The antibody Fv studied here covers a mixed surface of helices and loops on the pyocin activator protein PrtN from Acinetobacter. The site runs from a positively charged stretch, across a hydrophobic patch, to the polar end of a helix.

Target sequence: MRAASNQNENLDTSMMLILRYKKPVVALRDIVGDYMPHLDIAVAKQRAAKCRLPFPAFKVDGNKSEYFVNLSDVALWLDSLQKESRKDWEAMNF

Starting Fv: VH: QVQLVQSGAEVKKPGASVKVSCKASGYYFTSYHYNWMRQAPGQGLEWMGQIEPLFRLTKYADKFQGRVTFTLDTSISTAYMELSRLRSDDTAVYYCARYRGWTSEFFAYWGQGTLVTVSS VL: DVVMTQSPLSLPVTLGQPASISCRSSQSLVDANDIDYLHWYLQKPGQSPQLLIYKVSDRESGVPDRFSGSGSGTDFTLKISRVEAEDVGVYYCMQSLSAHDTFGQGTKLEIK

Modelled complex:
């Protein structure tokens, strides 16, 4: 339970993503479309194949199937980005 | 300022192991992949592999598979490379380096290098 | 692994003259968005390598505009329009398109 951290002021990113997508595992193309608009899905698949996305991706049905991701992993990545951005913002603003 | 500061030079005997550290500062440690390269005396650069710190996903160059291990200690923002069963041809300067960002697969930041000498 | 071949391996140059370094890859370095993952580094004597140019032609911050990169697919070139004493060192190309990053052999630039 995350209620004690940060004095329970923020919603869990994983919970918010599940509310949006209504399932715990989603297609990579949906995450790319919503959170990585600078990447073409074809490039994202190339990065998935060489394990260089910012979160794990997997295939369900062999080499020709779509890539899928766990929303819990996407949430960890988004939280990591937010922490890095906040640190940068605080350094600039004193 | 982004900085990668590596541990000091080491002298080892054949058959031993070495563990080189790379301490990161100036950014949030788990946001970026850490890569390890080496450079034997008078030779070029050789990529050894990488570790993704948020999920601890590792990838090793085939030449080093089975002898090299990458680990992290996030509490002190430090990445480690351990090379086992050392041979004299493992004498090299070992570098840690970081990509600029997760989408930027080029080494924008380098450690100062760690000389590892393997001799009898 | 993708093999990166540099030429020349040794490059003596007169101060103020141009220099050119070739890098060829065993496979195309183009991604699905037509971006080439070819980068250049300079290792000055006694120093760590430092990034000069990324994605073929983009100069890293602080790199003088006398450095330029060009090429596509499998053939790439680094040019220095007027060599200065501080440009001495070993130049490496590197690809990051494949699962394993690989470097060229290096080109040692010297002032003659």
């Amino acid at each position: 339970m995350r209620a004690a951290s940060n004095q329970n002021e923020n919603l869990d990113t994983s919970m918010m993503l599940i509310l949006r997508y209504k399932k715990p595992v989603v297609a990579l193309r949906d995450i790319v479309g919503d959170y990585m608009p600078h990447l073409d899905i074809a490039v994202a698949k190339q990065r998935a194949a060489k394990c260089r996305l910012p979160f794990p991706a997997f295939k369900v049905d062999g080499n020709k199937s779509e890539y899928f991701v766990n929303l819990s992993d996407v949430a960890l990545w988004l939280d990591s980005l937010q922490k890095e951005s906040r640190k940068d913002w605080e350094a600039m603003n004193f | 300022q982004v900085q990668l500061v590596q541990s000091g030079a080491e002298v080892k005997k054949p058959g031993a192991s070495v563990k080189v550290s790379c301490k990161a500062s100036g950014y949030y440690f788990t946001s970026y992949h850490y890569n390890w390269m080496r450079q034997a005396p008078g030779q070029g650069l050789e990529w050894m592999g990488q570790i993704e710190p948020l999920f601890r996903l590792t990838k090793y160059a085939d030449k080093f598979q089975g002898r090299v291990t990458f680990t992290l200690d996030t509490s002190i923002s430090t990445a480690y490379m351990e090379l086992s069963r050392l041979r004299s041809d493992d004498t090299a300067v070992y570098y840690c380096a970081r990509y600029r960002g997760w989408t930027s697969e080029f080494f924008a930041y380098w450690g100062q290098g760690t000389l590892v000498t393997v001799s009898s | 692994d993708v093999v990166m071949t540099q030429s020349p391996l040794s490059l003596p140059v007169t101060l103020g003259q141009p220099a050119s370094i070739s890098c060829r890859s065993s496979q195309s370095l183009v991604d699905a968005n037509d971006i080439d993952y070819l980068h250049w580094y300079l290792q000055k004597p006694g120093q760590s390598p430092q990034l000069l140019i990324y994605k073929v032609s983009d100069r890293e911050s602080g790199v003088p505009d006398r450095f330029s990169g060009s090429g596509s697919g499998t053939d790439f070139t680094l040019k220095i329009s007027r060599v200065e004493a501080e440009d001495v060192g070993v130049y490496y190309c590197m690809q990051s398109l494949s699962a394993h990053d690989t470097f060229g052999q290096g080109t040692k630039l010297e002032i003659k």

All structures and outcomes are computed rather than measured, and each change in binding reflects how a predicted interface is rated. Binder residues are marked HC (heavy chain) or LC (light chain), and unmarked residues belong to the target. Numbering is sequential along each chain. Each design is built on and compared with the template, meaning the best design so far.

## Design 1

HC Leu57 rests against the target's Pro56, and LC Tyr37 hydrogen-bonds to Arg47. Do HC Leu57→Gly and LC Tyr37→Thr compromise binding?

No, predicted binding is intact, and the starting Fv remains the template. Neither new residue keeps a steady contact. HC Glu105 gains packing against Arg47 and a salt bridge to Arg52, which may compensate.

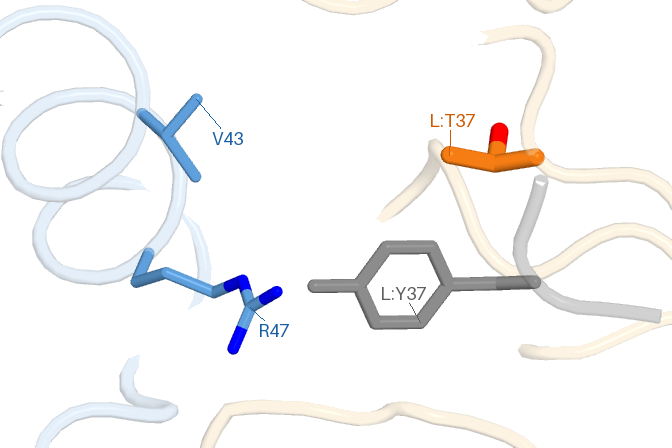
LC Tyr37→Thr, with the old side chain gray, the new one orange, and target Val43 and Arg47 blue. Each close-up shows one of several predicted models, with close polar atoms joined by dashes; the text goes by what most predictions agree on, which may be fewer bonds.

## Design 2

LC Ala32 lies against Ala42 and Val43, and its backbone hydrogen-bonds to Gln46. Does binding rise after LC Ala32→Phe?

No, predicted binding falls sharply. The complex cannot be modelled reliably, so the new contacts are unknown. A phenyl ring may simply be too large for a position so close to the target helix.

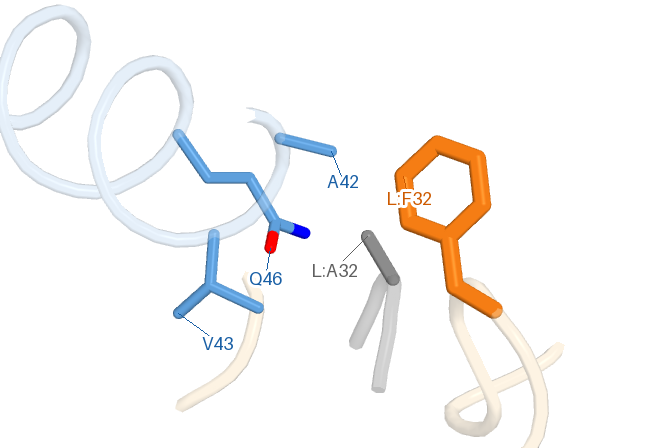
LC Ala32→Phe beside target Ala42, Val43 and Gln46.

## Design 3

HC Ser31 grazes Ser80 and Glu84, while LC Asp31 brushes Val43 and Gln46. Is pairing HC Ser31→Tyr with LC Asp31→Tyr harmful or helpful?

Neither: the prediction is roughly neutral, and the template stays. HC Tyr31 meets Ser80, Leu81 and Glu84, while LC Tyr31 touches Ala42 and Gln46 and hydrogen-bonds to the Ala42 backbone. Losses elsewhere, including the hold of LC Ala32 on Ala42 and Gln46, may cancel these gains.

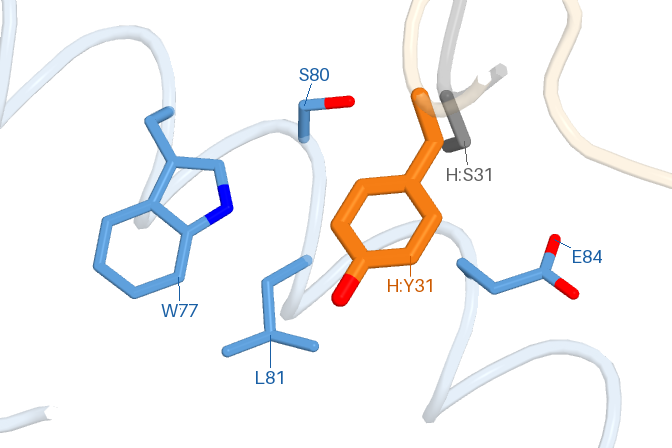
HC Ser31→Tyr near target Trp77, Ser80, Leu81 and Glu84.

## Design 4

HC Tyr28 lies along Lys83 and Glu84, with a backbone hydrogen bond to the latter, and LC Tyr37 bonds to Arg47. What is the verdict on HC Tyr28→Thr with LC Tyr37→His?

Unfavorable: binding is predicted to weaken. No dependable structure emerges to show why, and neither mutation can be blamed alone.

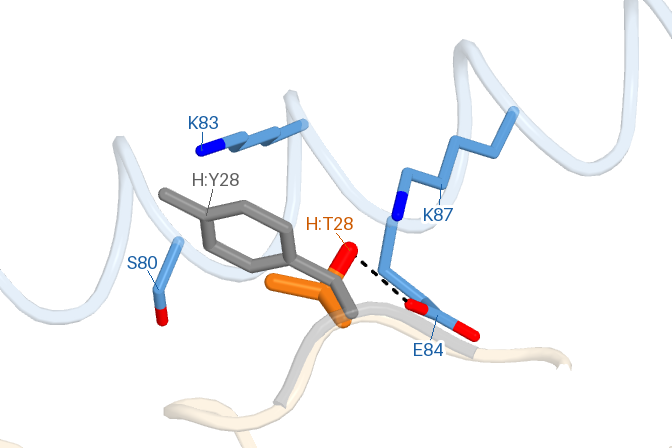
HC Tyr28→Thr with target Ser80, Lys83, Glu84 and Lys87.

## Design 5

The template still has HC Tyr28 on Lys83 and Glu84, and LC Tyr37 on Arg47. How does HC Tyr28→Pro with LC Tyr37→Thr stack up against it?

Roughly level in predicted binding, so neither mutation is kept. Proline still touches Glu84, while threonine lets go of Arg47. Added contacts from HC Gln50 and HC Glu105 to Arg52 may offset the loss, and neither tyrosine appears essential.

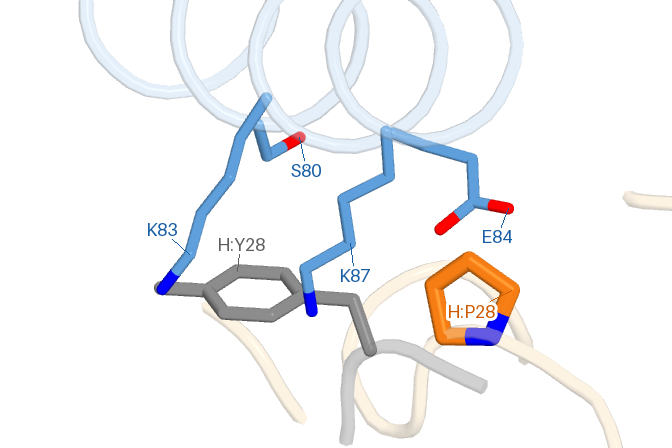
HC Tyr28→Pro with target Ser80, Lys83, Glu84 and Lys87.

## Design 6

HC Phe55, in CDR-H2, nestles among the target's Phe55, Pro56, Asp73 and Leu76. Would HC Phe55→Val disrupt binding?

Yes, predicted binding is severely disrupted, and the Fv's placement becomes uncertain. Valine is also hydrophobic, so this patch probably needs the reach and broad face of the ring.

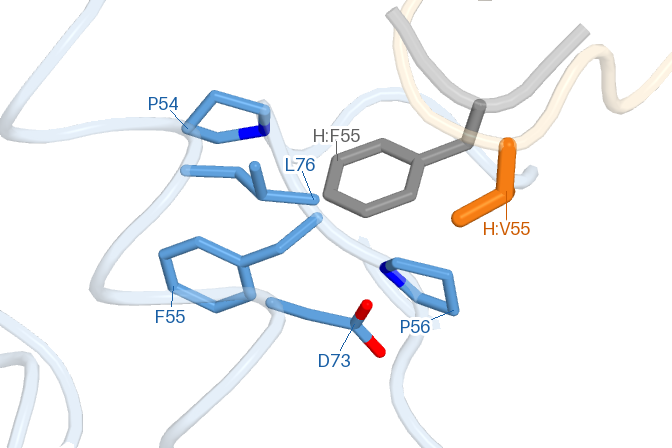
HC Phe55→Val among target Pro54, Phe55, Pro56, Asp73 and Leu76.

## Design 7

HC Thr103, in CDR-H3, hydrogen-bonds to Arg47 through its backbone. Does HC Thr103→Leu compromise binding?

It doesn't; it strengthens predicted binding, and this design becomes the template. The backbone bond survives, HC Glu105 gains packing on Arg47 and a salt bridge to Arg52, and HC Trp102 leaves Leu39. Leucine may suit the nonpolar surroundings near Leu39, but the contacts do not settle this, and the same HC Glu105 gains appear in neutral designs.

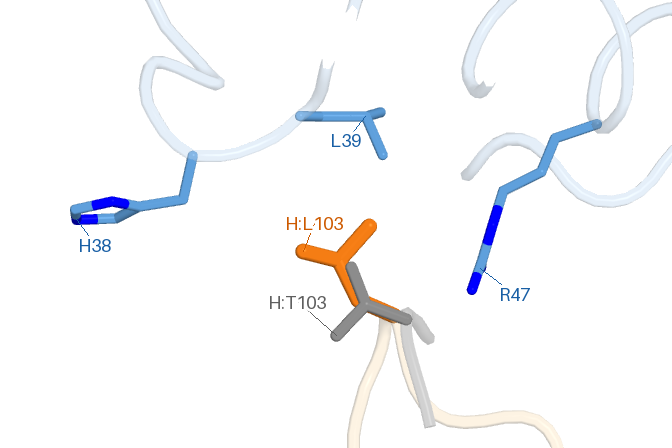
HC Thr103→Leu near target His38, Leu39 and Arg47.

## Design 8

LC Asn33 sits against Asp40 and Val43, and LC Ser98 lightly touches Lys50 and Arg52. Does binding rise after LC Asn33→Arg and LC Ser98→Glu?

No, it falls steeply in the prediction, leaving no trustworthy arrangement to inspect. Both new charges look complementary to their target neighbors, but one or both longer side chains may not fit.

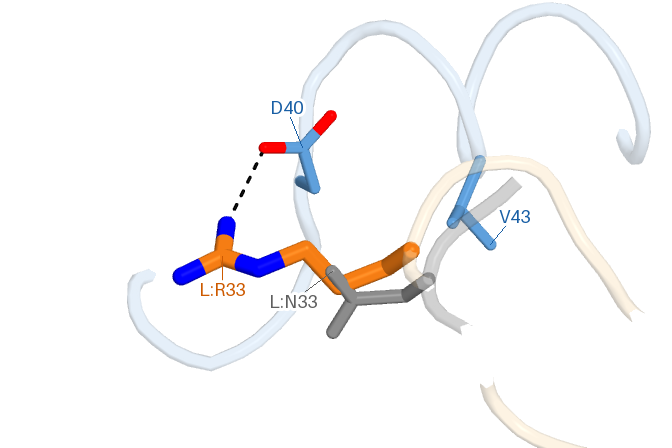
LC Asn33→Arg beside target Asp40 and Val43.

## Design 9

HC Ser31 skims Ser80 and Glu84, and LC Asp101 forms a salt bridge with Arg52. Are HC Ser31→Gly and LC Asp101→Asn harmful or helpful together?

Neither: computed binding is about the same, and the template stands. Glycine makes no lasting contact, while asparagine hydrogen-bonds to Arg52. A neutral polar partner seems able to stand in for the charged one.

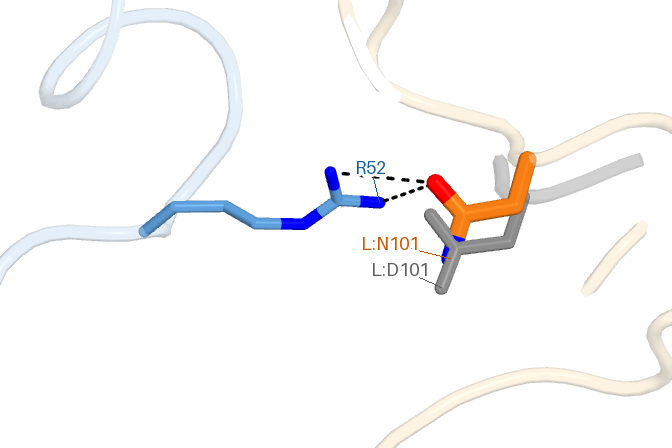
LC Asp101→Asn beside target Arg52.

## Design 10

HC Ser31 only just reaches Ser80 and Glu84, and HC Glu52 has no stable target contact. What is the verdict on HC Ser31→Asn with HC Glu52→Asn?

Favorable: predicted binding is much stronger, and both mutations enter the template. HC Asn31 hydrogen-bonds to the side chain and backbone of Ser80, and HC Asn52 to the backbone of Pro54. HC Thr30 also bonds to Ser80, although HC Glu105 loses its bridge to Arg52. The short amides probably satisfy polar groups flanking the hydrophobic patch, but their contributions cannot be separated.

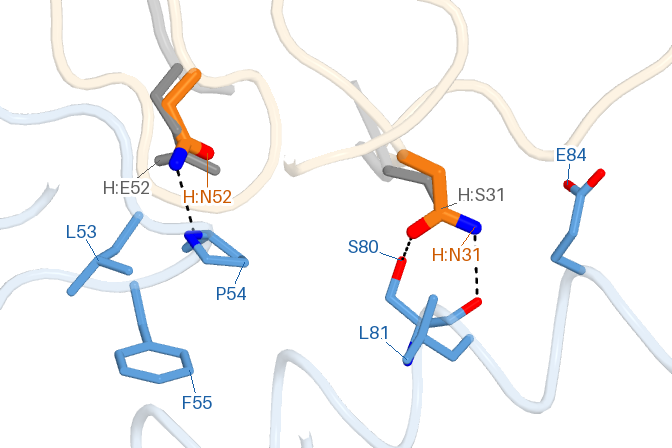
HC Ser31→Asn and HC Glu52→Asn with target Leu53, Pro54, Phe55, Ser80, Leu81 and Glu84.

## Design 11

HC Tyr28 now spans Ser80, Lys83 and Glu84, hydrogen-bonding to the latter two, and LC Tyr37 leans on and bonds to Arg47. How does HC Tyr28→Thr with LC Tyr37→Gln compare with the template?

It falls behind in predicted binding. Threonine engages only Glu84, glutamine finds no steady partner, and the HC Tyr27 backbone loses its bond to Lys87. Design 4 shares the threonine, which casts suspicion on it without isolating it.

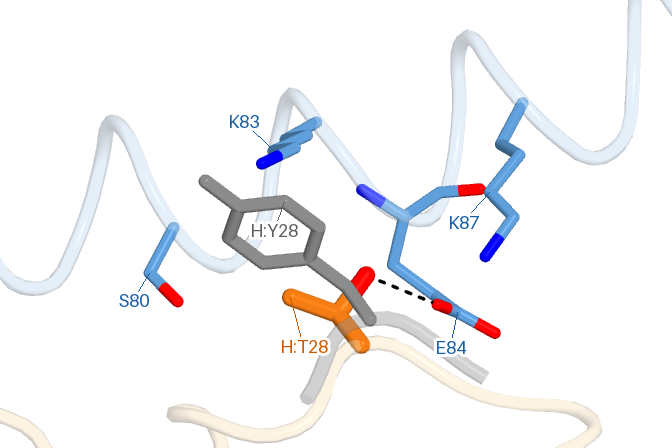
HC Tyr28→Thr near target Ser80, Lys83, Glu84 and Lys87.

## Design 12

In this template, LC Asn33 makes only glancing contact with Asp40 and Val43. Would LC Asn33→Gly disrupt binding?

No, modelled binding looks undisturbed, and the template is unchanged. Glycine still grazes Val43, and LC Ala32 settles against that residue. The asparagine side chain apparently contributes little.

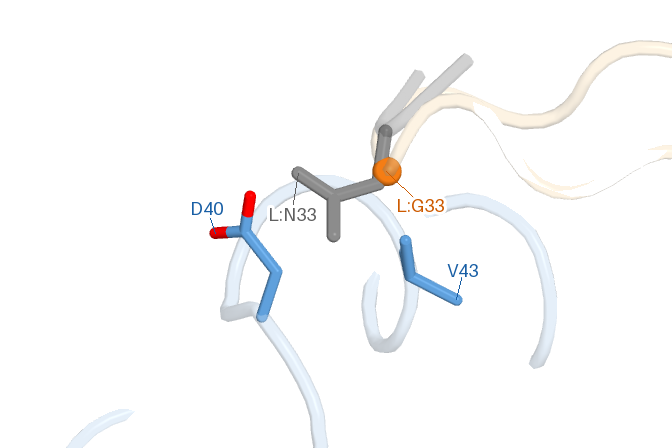
LC Asn33→Gly beside target Asp40 and Val43.

## Design 13

HC Gln50 lies against Arg52 and hydrogen-bonds to it. Does HC Gln50→Tyr compromise binding?

Yes, predicted binding is badly compromised. Tyrosine still touches Arg52 but bonds to the Cys51 backbone instead. Despite some gains elsewhere, HC Tyr28, HC Thr30 and HC Asn52 lose their hydrogen bonds to Lys83, Ser80 and Pro54, respectively. The bulky ring may shift the wider interface.

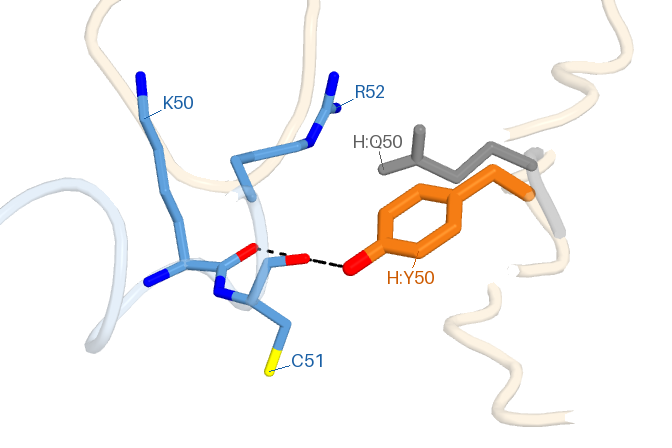
HC Gln50→Tyr with target Lys50, Cys51 and Arg52.

## Design 14

HC His33 rests on Arg52, and HC Leu57 on Pro56. Does binding rise after HC His33→Phe and HC Leu57→Ile?

Yes, it is predicted to rise, and both mutations join the template. Each position keeps its partner, while HC Tyr99 stops packing against Arg52. Phenylalanine may offer the arginine a better aromatic face, or isoleucine may fit the proline more closely; the contacts alone do not explain the gain.

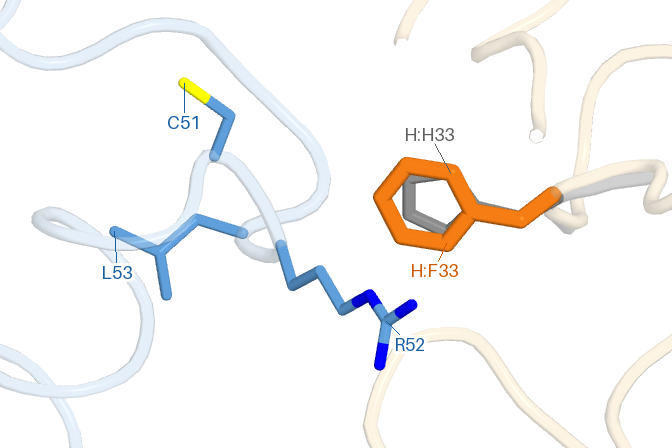
HC His33→Phe with target Cys51, Arg52 and Leu53.

## Design 15

HC Leu54 covers Leu76, Trp77 and Ser80. HC Glu105 touches Arg52 and forms salt bridges with Arg47 and Lys50. Is HC Leu54→His with HC Glu105→Gly harmful or helpful?

Very harmful, by the prediction, and the bound geometry is unresolved. Placing a polar ring on a hydrophobic surface, removing an acid from the basic stretch, or both could be responsible.

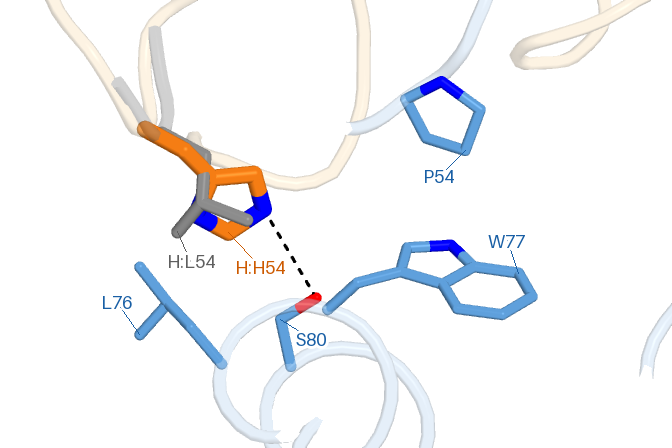
HC Leu54→His among target Pro54, Leu76, Trp77 and Ser80.

## Design 16

HC Leu54 contacts Leu76, Trp77 and Ser80, while HC Lys59 bonds to the Lys50 backbone, close to the like charge of Arg52. What is the verdict on HC Leu54→Asn with HC Lys59→Asn?

Unfavorable: computed binding is weaker. HC Asn54 retains only Leu76, HC Asn59 scarcely reaches Lys50, and HC Leu103 loses contact with Leu39. The lost packing and hydrogen bond probably outweigh any relief from charge repulsion.

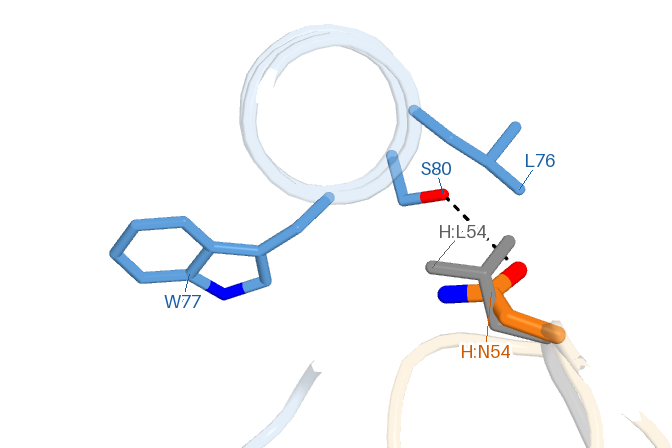
HC Leu54→Asn near target Leu76, Trp77 and Ser80.

## Design 17

HC Phe55 sits among the target's Phe55, Pro56, Asp73 and Leu76, and LC Asp101 pairs with Arg52. How does HC Phe55→Ser with LC Asp101→Lys stack up against the template?

Far behind in predicted binding, with no reliable model of the contacts. Losing the ring could be enough, as design 6 suggests, and lysine may also repel Arg52.

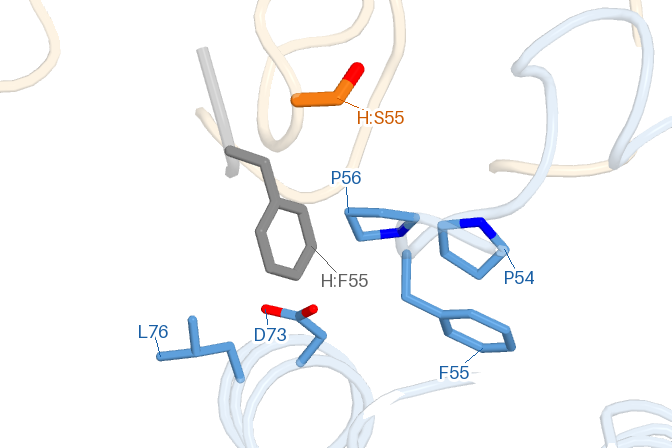
HC Phe55→Ser among target Pro54, Phe55, Pro56, Asp73 and Leu76.

## Design 18

HC Trp102 presses against Pro54 and Trp77, and the LC Leu97 backbone bonds to Lys50. Would HC Trp102→His with LC Leu97→Asp disrupt binding?

Yes, predicted binding is greatly weakened. Histidine touches Leu81 instead of the old partners, and HC Asn52 loses its bond to Pro54. LC Asp97 preserves the backbone bond, so lost tryptophan packing is the likelier cause, though neither mutation is tested alone.

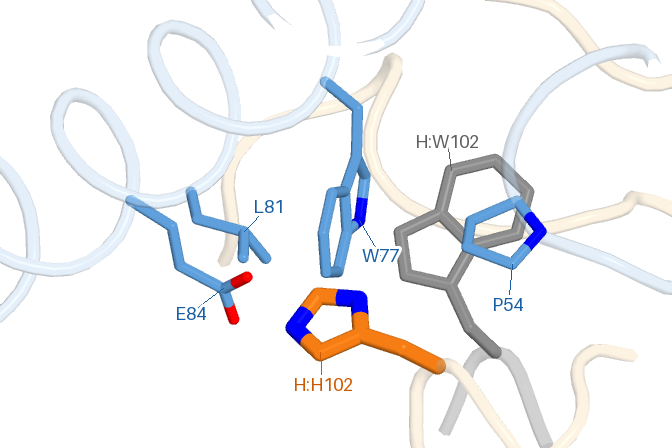
HC Trp102→His with target Pro54, Trp77, Leu81 and Glu84.

## What PrtN wants from a binder

Design 14 is the best overall and is predicted to bind far better than the start. It carries HC Ser31→Asn, HC His33→Phe, HC Glu52→Asn, HC Leu57→Ile and HC Thr103→Leu.

Final Fv: VH: QVQLVQSGAEVKKPGASVKVSCKASGYYFTNYFYNWMRQAPGQGLEWMGQINPLFRITKYADKFQGRVTFTLDTSISTAYMELSRLRSDDTAVYYCARYRGWLSEFFAYWGQGTLVTVSS VL: DVVMTQSPLSLPVTLGQPASISCRSSQSLVDANDIDYLHWYLQKPGQSPQLLIYKVSDRESGVPDRFSGSGSGTDFTLKISRVEAEDVGVYYCMQSLSAHDTFGQGTKLEIK

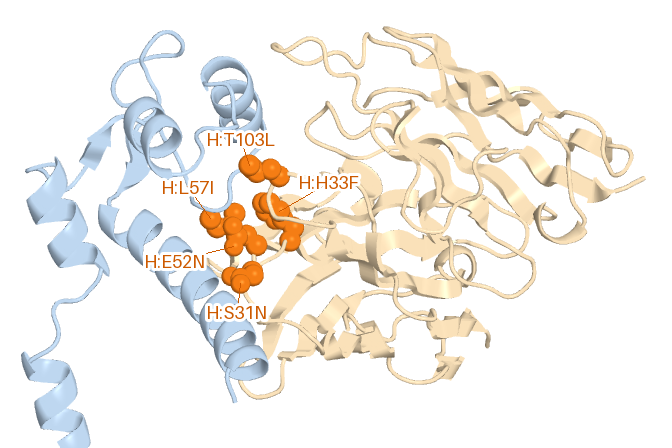
The whole final complex, with the target pale blue, the binder pale orange, and side chains that differ from the start as orange spheres.

On the hydrophobic patch formed by Pro54, Phe55, Pro56, Leu76 and Trp77, the predictions favor large nonpolar side chains. The evidence is clearest for HC Phe55, while paired mutations also support HC Leu54 and HC Trp102. Beside the patch, HC Asn31 and HC Asn52 are favored together as hydrogen-bond partners for Ser80 and the Pro54 backbone, and HC Leu103 is favored against Leu39.

For the basic stretch of Arg47, Lys50 and Arg52, the predictions favor acidic and polar partners: HC Glu105, HC Gln50, and aspartate or asparagine at LC position 101. HC Phe33 against Arg52 is favored jointly with HC Ile57 on Pro56.

The predictions disfavor bulky rings in place of LC Ala32 or HC Gln50, and smaller or more polar residues on the hydrophobic patch. A lysine facing Arg52 from LC position 101 is also suspect. LC Asn33, LC Tyr37 and HC Leu57 tolerate some smaller replacements, and added contacts or seemingly complementary charges do not by themselves improve predicted binding.